# Replacements in an antibody Fv against a carboxypeptidase regulatory-like domain

The target is a carboxypeptidase regulatory-like domain-containing protein from a Planctomycetota bacterium.

Target sequence: MTCTVFGTVYDSGSTVLTAAVVSTPNVNVNNASGSYYFQTATSGTFNVTATCANYVQQTIAVPVANGQSKSQDFHLTHV

Starting Fv, numbered sequentially along each chain: VH: EVQLQQSGPELVKPGASVKISCKASGYTSTYYVMNWMKQSPEKSLEWIGEIMNFLDKTTDNQKFKAKATLTVDKSSSTAYMQLKSLTSEDSAVYYCARDDIPYWGQGTSVTVSS VL: DIVLTQSPASLAVSLGQRATISCRASESVNEDGENYMQWYQQKPGQPPKVLIYAASKLQSGVPARFSGSGSGTDFSLNIHPVEEDDIAMYFCQQYVQNPYTFGGGTKLEIK

Predicted structure:
């Protein structure tokens, strides 16, 4: 069953970091203007990393149920 | 504050269709999932389905599959739900909700009268 | 479908005291160590808003006097101390399995 993870990368407030890149091992992640999504064939917990120049990267362990669309946002701290 | 804004109340006859709109009132994420819910006075909330604006994919509650059609207009960033073949059992308040916006839309009352 | 049973159907609590609302699922809402249970508040004439997600995680902007607990099939929403602003309907919702389903609601009143 296909699972979807999606979200947006913000600064410590509510400003979207449009240059941010989100990645997770062994999965192609679609990035557009600070938003991201990816799909997987099965449920699981994914280590999802958000990076942006001049910001401290953040990795979050994201659990997703079978067939779920899971939202996971990031709030990065400026270096 | 970003809020979801829904189209206004509908008073319609049995057998008609209505199309309810839902749009964020400000800056929003590029990728989102819009959910739709029904609330009637005698019943709890019911989930109708969801639509991803970044994929042409909906996931529907089977109960509503023949009743509701979910779409998104990417040019206006507006989500829609069309309800068809309306009966008095479809009279309710309908809500949209997004994961990135804490309050649901204000609701759209649909009244089906004979 | 996963049936969610809330209790009580209505609850009257004195200001400053604790309100506890129960939600029981007919099947486990746990998958891979995560509990897919959400709590909503709906004040009269207003749309619902999210209070708690993932059973116990507080939504941004929600006061810390709201808390969620439980796992598997048994969940609780706690409000302590209860304030007048908390007069509302409260709903639980599971989002582990299609169709996502809601509890029947609990009305909170102030004694």
């Amino acid at each position: 069953m296909t699972c979807t993870v999606f979200g947006t990368v913000y600064d410590s407030g509510s400003t979207v970091l449009t240059a941010a890149v989100v990645s997770t091992p062994n999965v192609n992640v679609n990035n557009a203007s600070g938003s991201y999504y990816f799909q997987t064939a099965t449920s699981g917990t994914f280590n999802v990393t958000a990076t942006c120049a001049n910001y401290v990267q953040q990795t979050i362990a994201v659990p997703v149920a079978n067939g779920q669309s899971k939202s996971q946002d990031f709030h990065l701290t400026h270096v | 504050e970003v809020q979801l804004q829904q189209s206004g109340p509908e008073l319609v006859k049995p057998g008609a269709s209505v199309k309810i709109s839902c749009k964020a009132s400000g800056y929003t994420s590029t990728y989102y999932v819009m959910n739709w819910m029904k609330q009637s006075p005698e019943k709890s909330l019911e989930w109708i389905g969801e639509i991803m604006n970044f994929l042409d994919k909906t996931t529907d509650n089977q109960k509503f599959k023949a009743k509701a059609t979910l779409t998104v207009d990417k040019s206006s960033s507006t989500a829609y739900m069309q309800l068809k073949s309306l009966t008095s059992e479809d009279s309710a308040v309908y809500y949209c909700a997004r994961d990135d916006i804490p309050y649901w839309g204000q609701g759209t009352s649909v009244t089906v009268s004979s | 479908d996963i049936v969610l049973t809330q209790s009580p159907a209505s609850l009257a609590v004195s200001l400053g005291q604790r309100a506890t609302i129960s939600c029981r699922a007919s099947e486990s809402v746990n998958e891979d160590g995560e509990n897919y249970m959400q709590w909503y508040q709906q004040k009269p004439g207003q749309p619902p808003k999210v209070l708690i997600y993932a059973a116990s995680k507080l939504q941004s902007g929600v006061p810390a006097r709201f808390s969620g607990s439980g796992s598997g099939t048994d969940f609780s929403l706690n409000i302590h101390p209860v304030e007048e602003d908390d007069i509302a309907m409260y709903f639980c919702q599971q989002y582990v399995q299609n169709p996502y389903t809601f509890g029947g609601g609990t009305k909170l009143e102030i004694k």

Every structure and effect on binding described here comes from computational prediction, and none has been measured.

## Mutant 1: H:L55I

What happens when leucine becomes isoleucine in CDR-H2 of the binder's heavy chain (H:)?

Result: The prediction is essentially unchanged, so the starting design remains the parent, the best design so far. Both isomers rest against target Y37 and Q39, suggesting that this patch accepts either branching pattern.

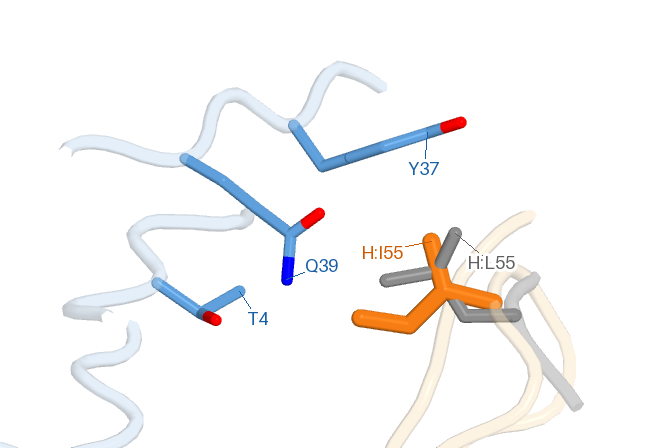
H:L55I beside target T4, Y37 and Q39, with the old side chain gray, the new one orange and target residues blue. Dashes in these pictures mark polar contacts in a single prediction; the text follows the consensus of the predictions, so the two can differ.

## Mutant 2: H:V33F

How does phenylalanine compare with valine at this CDR-H1 position?

Result: H:V33F is predicted to diminish binding sharply, and valine stays. The ring keeps valine's contact with target F6 and also reaches S69, but H:D99 loses touch with target S71. On the light chain (L:), L:Y36 loses its hydrogen bond to the backbone of target P63. The added bulk may disturb how the Fv sits.

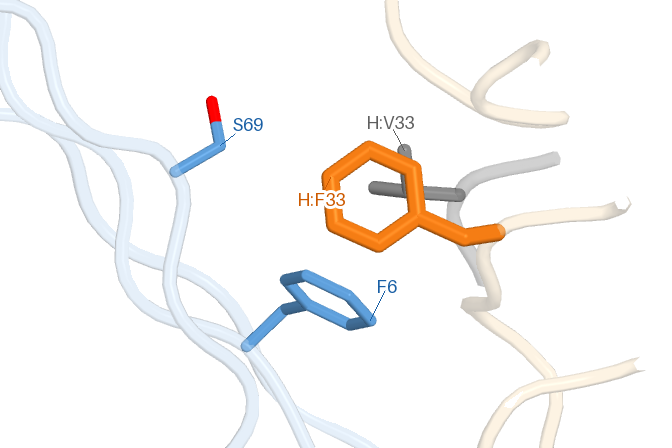
H:V33F with target F6 and S69.

## Mutant 3: H:Y31H

What if a CDR-H1 tyrosine becomes histidine?

Result: H:Y31H is expected to hurt and is dropped. Tyrosine lies across target A32, S35, Y36 and Y37, whereas histidine retains only S35. H:D99 also loses contact with target F6 and S71. A smaller, more polar ring probably covers this strand surface less well.

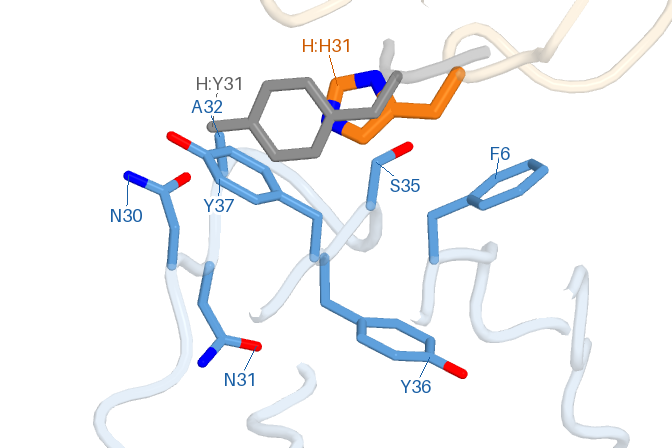
H:Y31H among target F6, A32, S35, Y36 and Y37.

## Mutant 4: H:I101D

What does swapping isoleucine for a negatively charged aspartate do in CDR-H3?

Result: H:I101D comes out level with the parent in the prediction and is not kept. Some contacts shift elsewhere, but neither residue consistently meets the target, which may explain why such different chemistry matters so little.

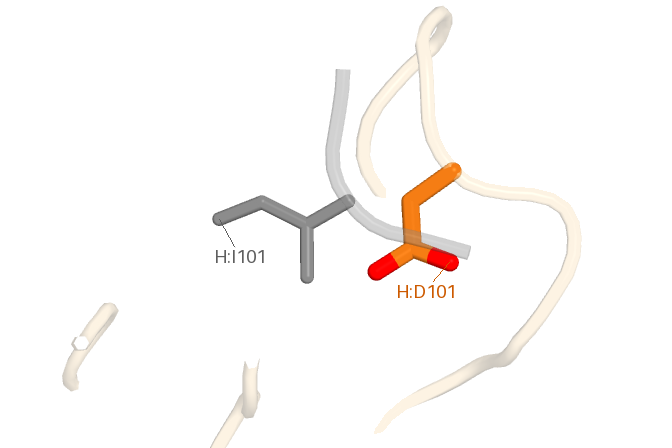
H:I101D, with no target residue near enough to draw.

## Mutant 5: H:Y27I

How does isoleucine fare in place of another CDR-H1 tyrosine?

Result: H:Y27I leaves predicted binding about the same, and the parent stands. Tyrosine touches target V16, while isoleucine finds no lasting partner. The V16 contact therefore looks dispensable.

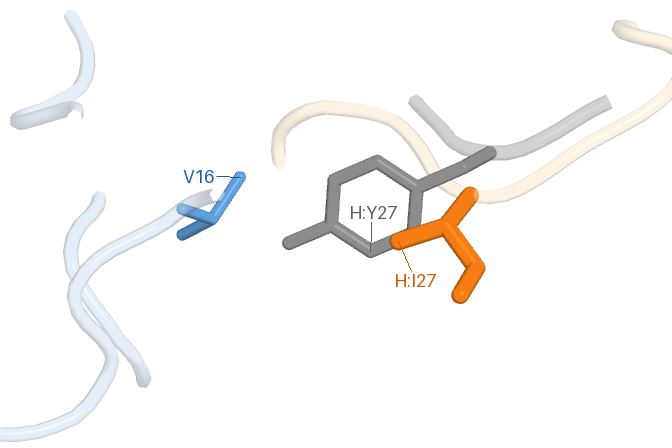
H:Y27I near target V16.

## Mutant 6: L:E34Y

What follows when a CDR-L1 glutamate becomes tyrosine?

Result: L:E34Y is expected to make little difference, so glutamate stays. It touches target P63 and forms a salt bridge with K70. Tyrosine lies against both and hydrogen-bonds to K70, plausibly making up for the lost charge pair.

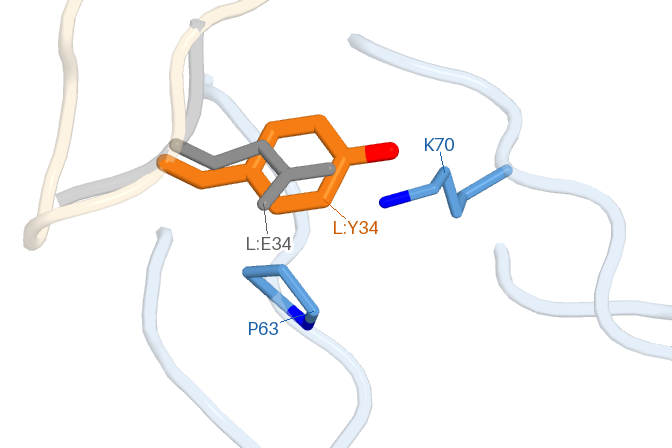
L:E34Y with target P63 and K70.

## Mutant 7: H:T30P

What does proline do in place of threonine in CDR-H1?

Result: H:T30P is predicted to boost binding, and this mutant becomes the parent. Threonine's backbone hydrogen bond to target S35 gives way to proline resting against target T8. Meanwhile, H:Y27 loses target V16, and H:Y31 loses target A32 and Y37.

These contacts alone do not explain the gain. Proline restricts backbone motion, so it may favor a loop shape that suits this surface.

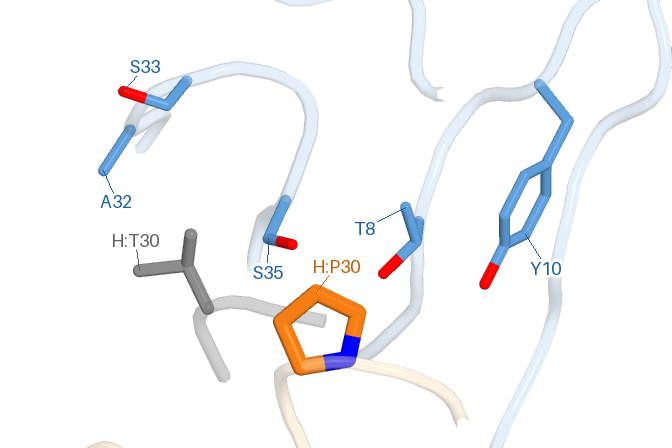
H:T30P near target T8, Y10, A32, S33 and S35.

## Mutant 8: H:L55G

What if glycine replaces the CDR-H2 leucine, removing its side chain?

Result: H:L55G comes out far behind in the prediction and is discarded. Leucine sits against target Y37 and Q39, while glycine only grazes Y37. Losses extend to CDR-H1, including the contact between H:P30 and target T8. Since isoleucine is tolerated, this position seems to need hydrophobic bulk, though glycine's flexibility may also contribute.

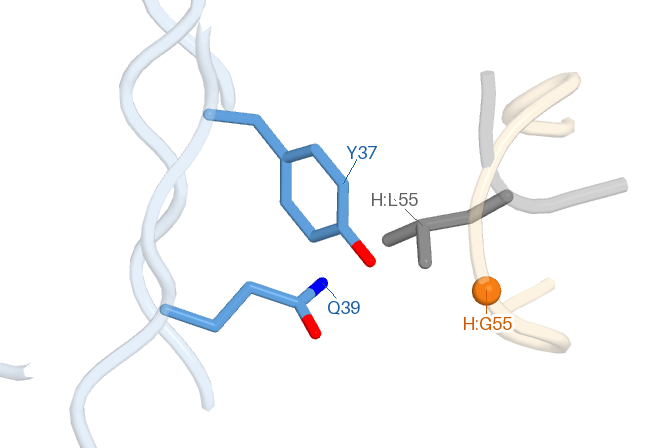
H:L55G with target Y37 and Q39.

## Mutant 9: H:S29R

How does a long, positively charged arginine compare with serine in CDR-H1?

Result: H:S29R is expected to help and joins H:T30P in the parent. Serine hydrogen-bonds to target Y10, whereas arginine forms a salt bridge with D73 in a target loop. H:Y27 also picks up target S14. Arginine's advantage likely comes from having both the reach and the charge to pair with that aspartate.

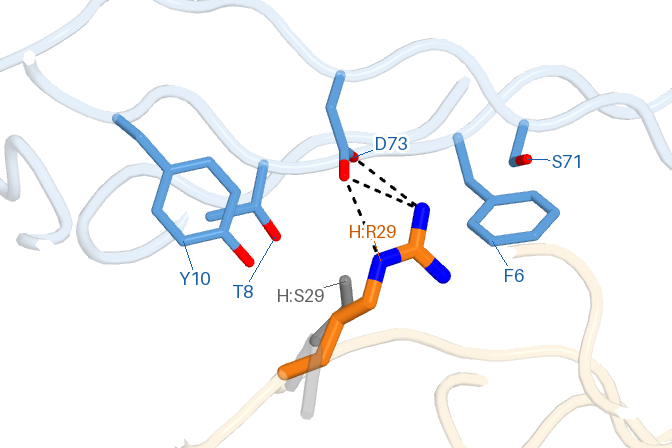
H:S29R among target F6, T8, Y10, S71 and D73.

## Mutant 10: L:V96F

What comes of replacing a CDR-L3 valine with phenylalanine?

Result: L:V96F has little predicted effect and is left out. Valine only brushes target A65 and N66, while phenylalanine settles against A65. However, L:E31 loses contacts with target N66, and H:E50 loses its hydrogen bond to target S69. The gain and losses may cancel.

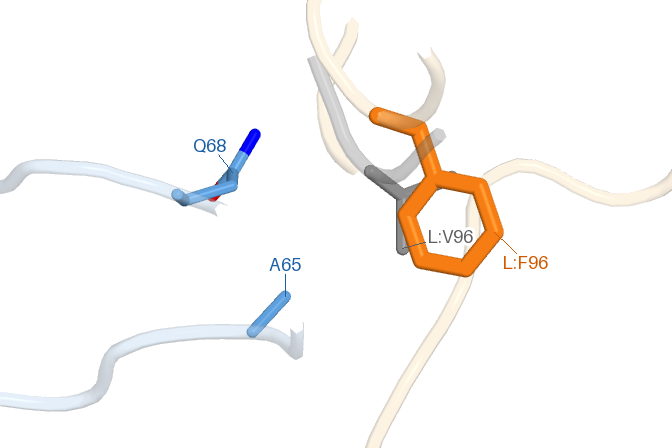
L:V96F with target A65 and Q68.

## Mutant 11: L:Y36W

What happens when tyrosine becomes tryptophan in CDR-L1?

Result: L:Y36W comes out ahead in the prediction and is carried forward with H:T30P + H:S29R. Tyrosine hydrogen-bonds to the backbone of target V64 and A65 and leans on A65 and Q68. Tryptophan gives up those bonds but spreads over target P63, V64, A65 and Q68, and L:D32 adds close contact with target S43. On this largely nonpolar stretch, broad coverage appears to be worth more than the hydrogen bonds.

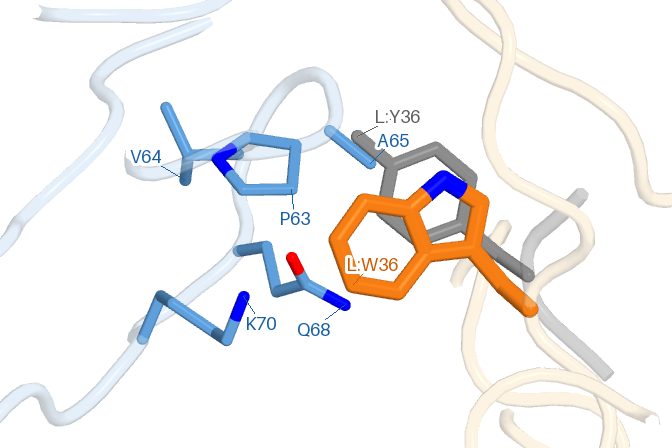
L:Y36W with target P63, V64, A65, Q68 and K70.

## Mutant 12: H:R29L

What if the new CDR-H1 arginine becomes leucine?

Result: H:R29L is predicted to diminish binding greatly, so arginine stays. The salt bridge to target D73 disappears, and the Fv docks differently, with leucine against target S35. Serine also lacks that bridge, so lost charge may be only part of the story. Leucine can make neither serine's nor arginine's polar interaction.

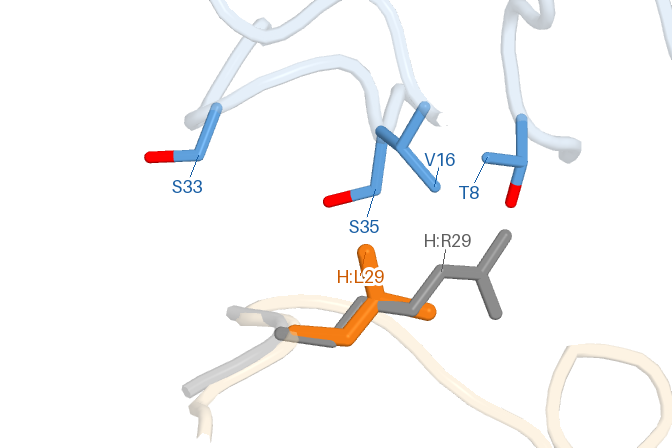
H:R29L with target T8, V16, S33 and S35, the old binder superimposed on the new pose.

## Mutant 13: L:Y100F

What is the effect of removing the hydroxyl from a CDR-L3 tyrosine?

Result: L:Y100F is expected to hurt, and tyrosine is retained. Tyrosine skims target G67 and Q68, while phenylalanine makes no persistent contact, although L:Y95 gains contact with Q68. Such faint changes do not readily account for the decline.

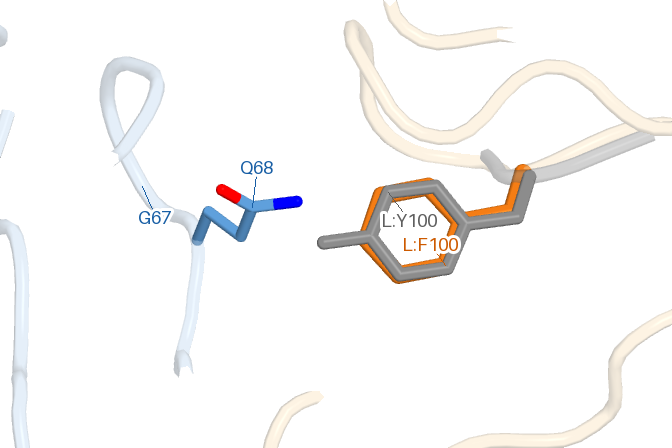
L:Y100F near target G67 and Q68.

## Mutant 14: H:Y31I

How does a branched, nonpolar isoleucine compare with this CDR-H1 tyrosine?

Result: H:Y31I roughly ties with the parent in the prediction and is not adopted. In this parent, tyrosine meets target S35 and Y36, while isoleucine meets F6, G7 and S35. Together with the histidine result, this suggests that hydrophobic contact matters more than an aromatic ring, though the two mutants have different parents.

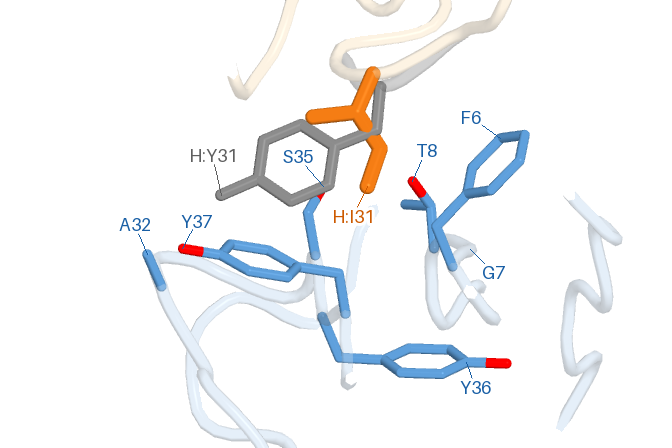
H:Y31I among target F6, G7, S35, Y36 and their neighbors.

## Mutant 15: H:K57I

What happens when a CDR-H2 lysine becomes an uncharged isoleucine?

Result: H:K57I is predicted to be about neutral, and the parent is unchanged. Lysine only just reaches target T2 and Q39, and isoleucine makes glancing contact with Q39. The position seems too peripheral for this replacement to matter.

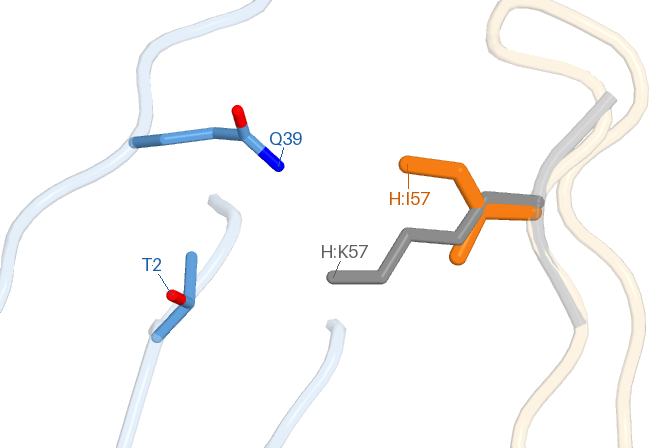
H:K57I near target T2 and Q39.

## What this target wants from a binder

The best design is H:S29R + H:T30P + L:Y36W. It comes out far ahead of the starting Fv in the prediction, and its interface is modelled with confidence.

Final sequence: VH: EVQLQQSGPELVKPGASVKISCKASGYTRPYYVMNWMKQSPEKSLEWIGEIMNFLDKTTDNQKFKAKATLTVDKSSSTAYMQLKSLTSEDSAVYYCARDDIPYWGQGTSVTVSS VL: DIVLTQSPASLAVSLGQRATISCRASESVNEDGENWMQWYQQKPGQPPKVLIYAASKLQSGVPARFSGSGSGTDFSLNIHPVEEDDIAMYFCQQYVQNPYTFGGGTKLEIK

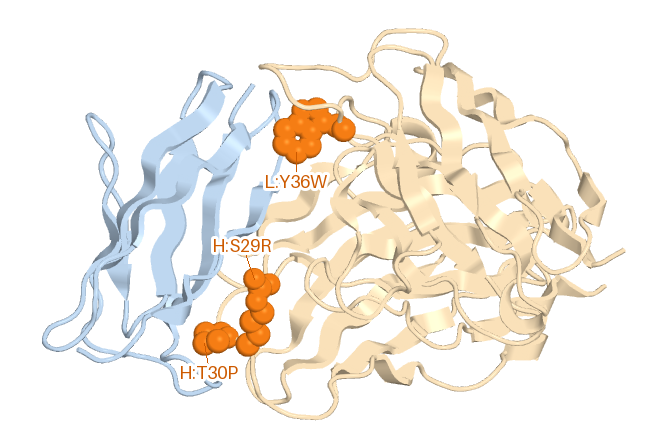
The final complex, with the target pale blue, the binder pale orange and the side chains of H:S29R + H:T30P + L:Y36W as orange spheres.

In CDR-H1, the predictions favor a long, positive side chain, H:R29, to reach target D73, with the rigid H:P30 next to target T8. Along the target's strands, they favor hydrophobic residues of suitable size: compact H:V33 against F6, tyrosine or isoleucine at H:31 beside S35, and leucine or isoleucine at H:55 against Y37. H:M52 and H:F54 also cover this face, but neither is varied here.

On the light chain, the predictions favor the broad ring of L:W36 over target P63 to A65 and Q68, and tyrosine over phenylalanine at L:100. The modelled interface also has hydrogen bonds from L:E31 and L:D32 to target S43, L:Y95 to target Q68, H:E50 to target S69 and H:D99 to target S71, whose individual worth is untested.

The replacements tried at H:27, H:57, H:101, L:34 and L:96 change little. The predictions argue against histidine at H:31, and most strongly against a bulky ring at H:33, removing the side chain at H:55, and nonpolar leucine at H:29.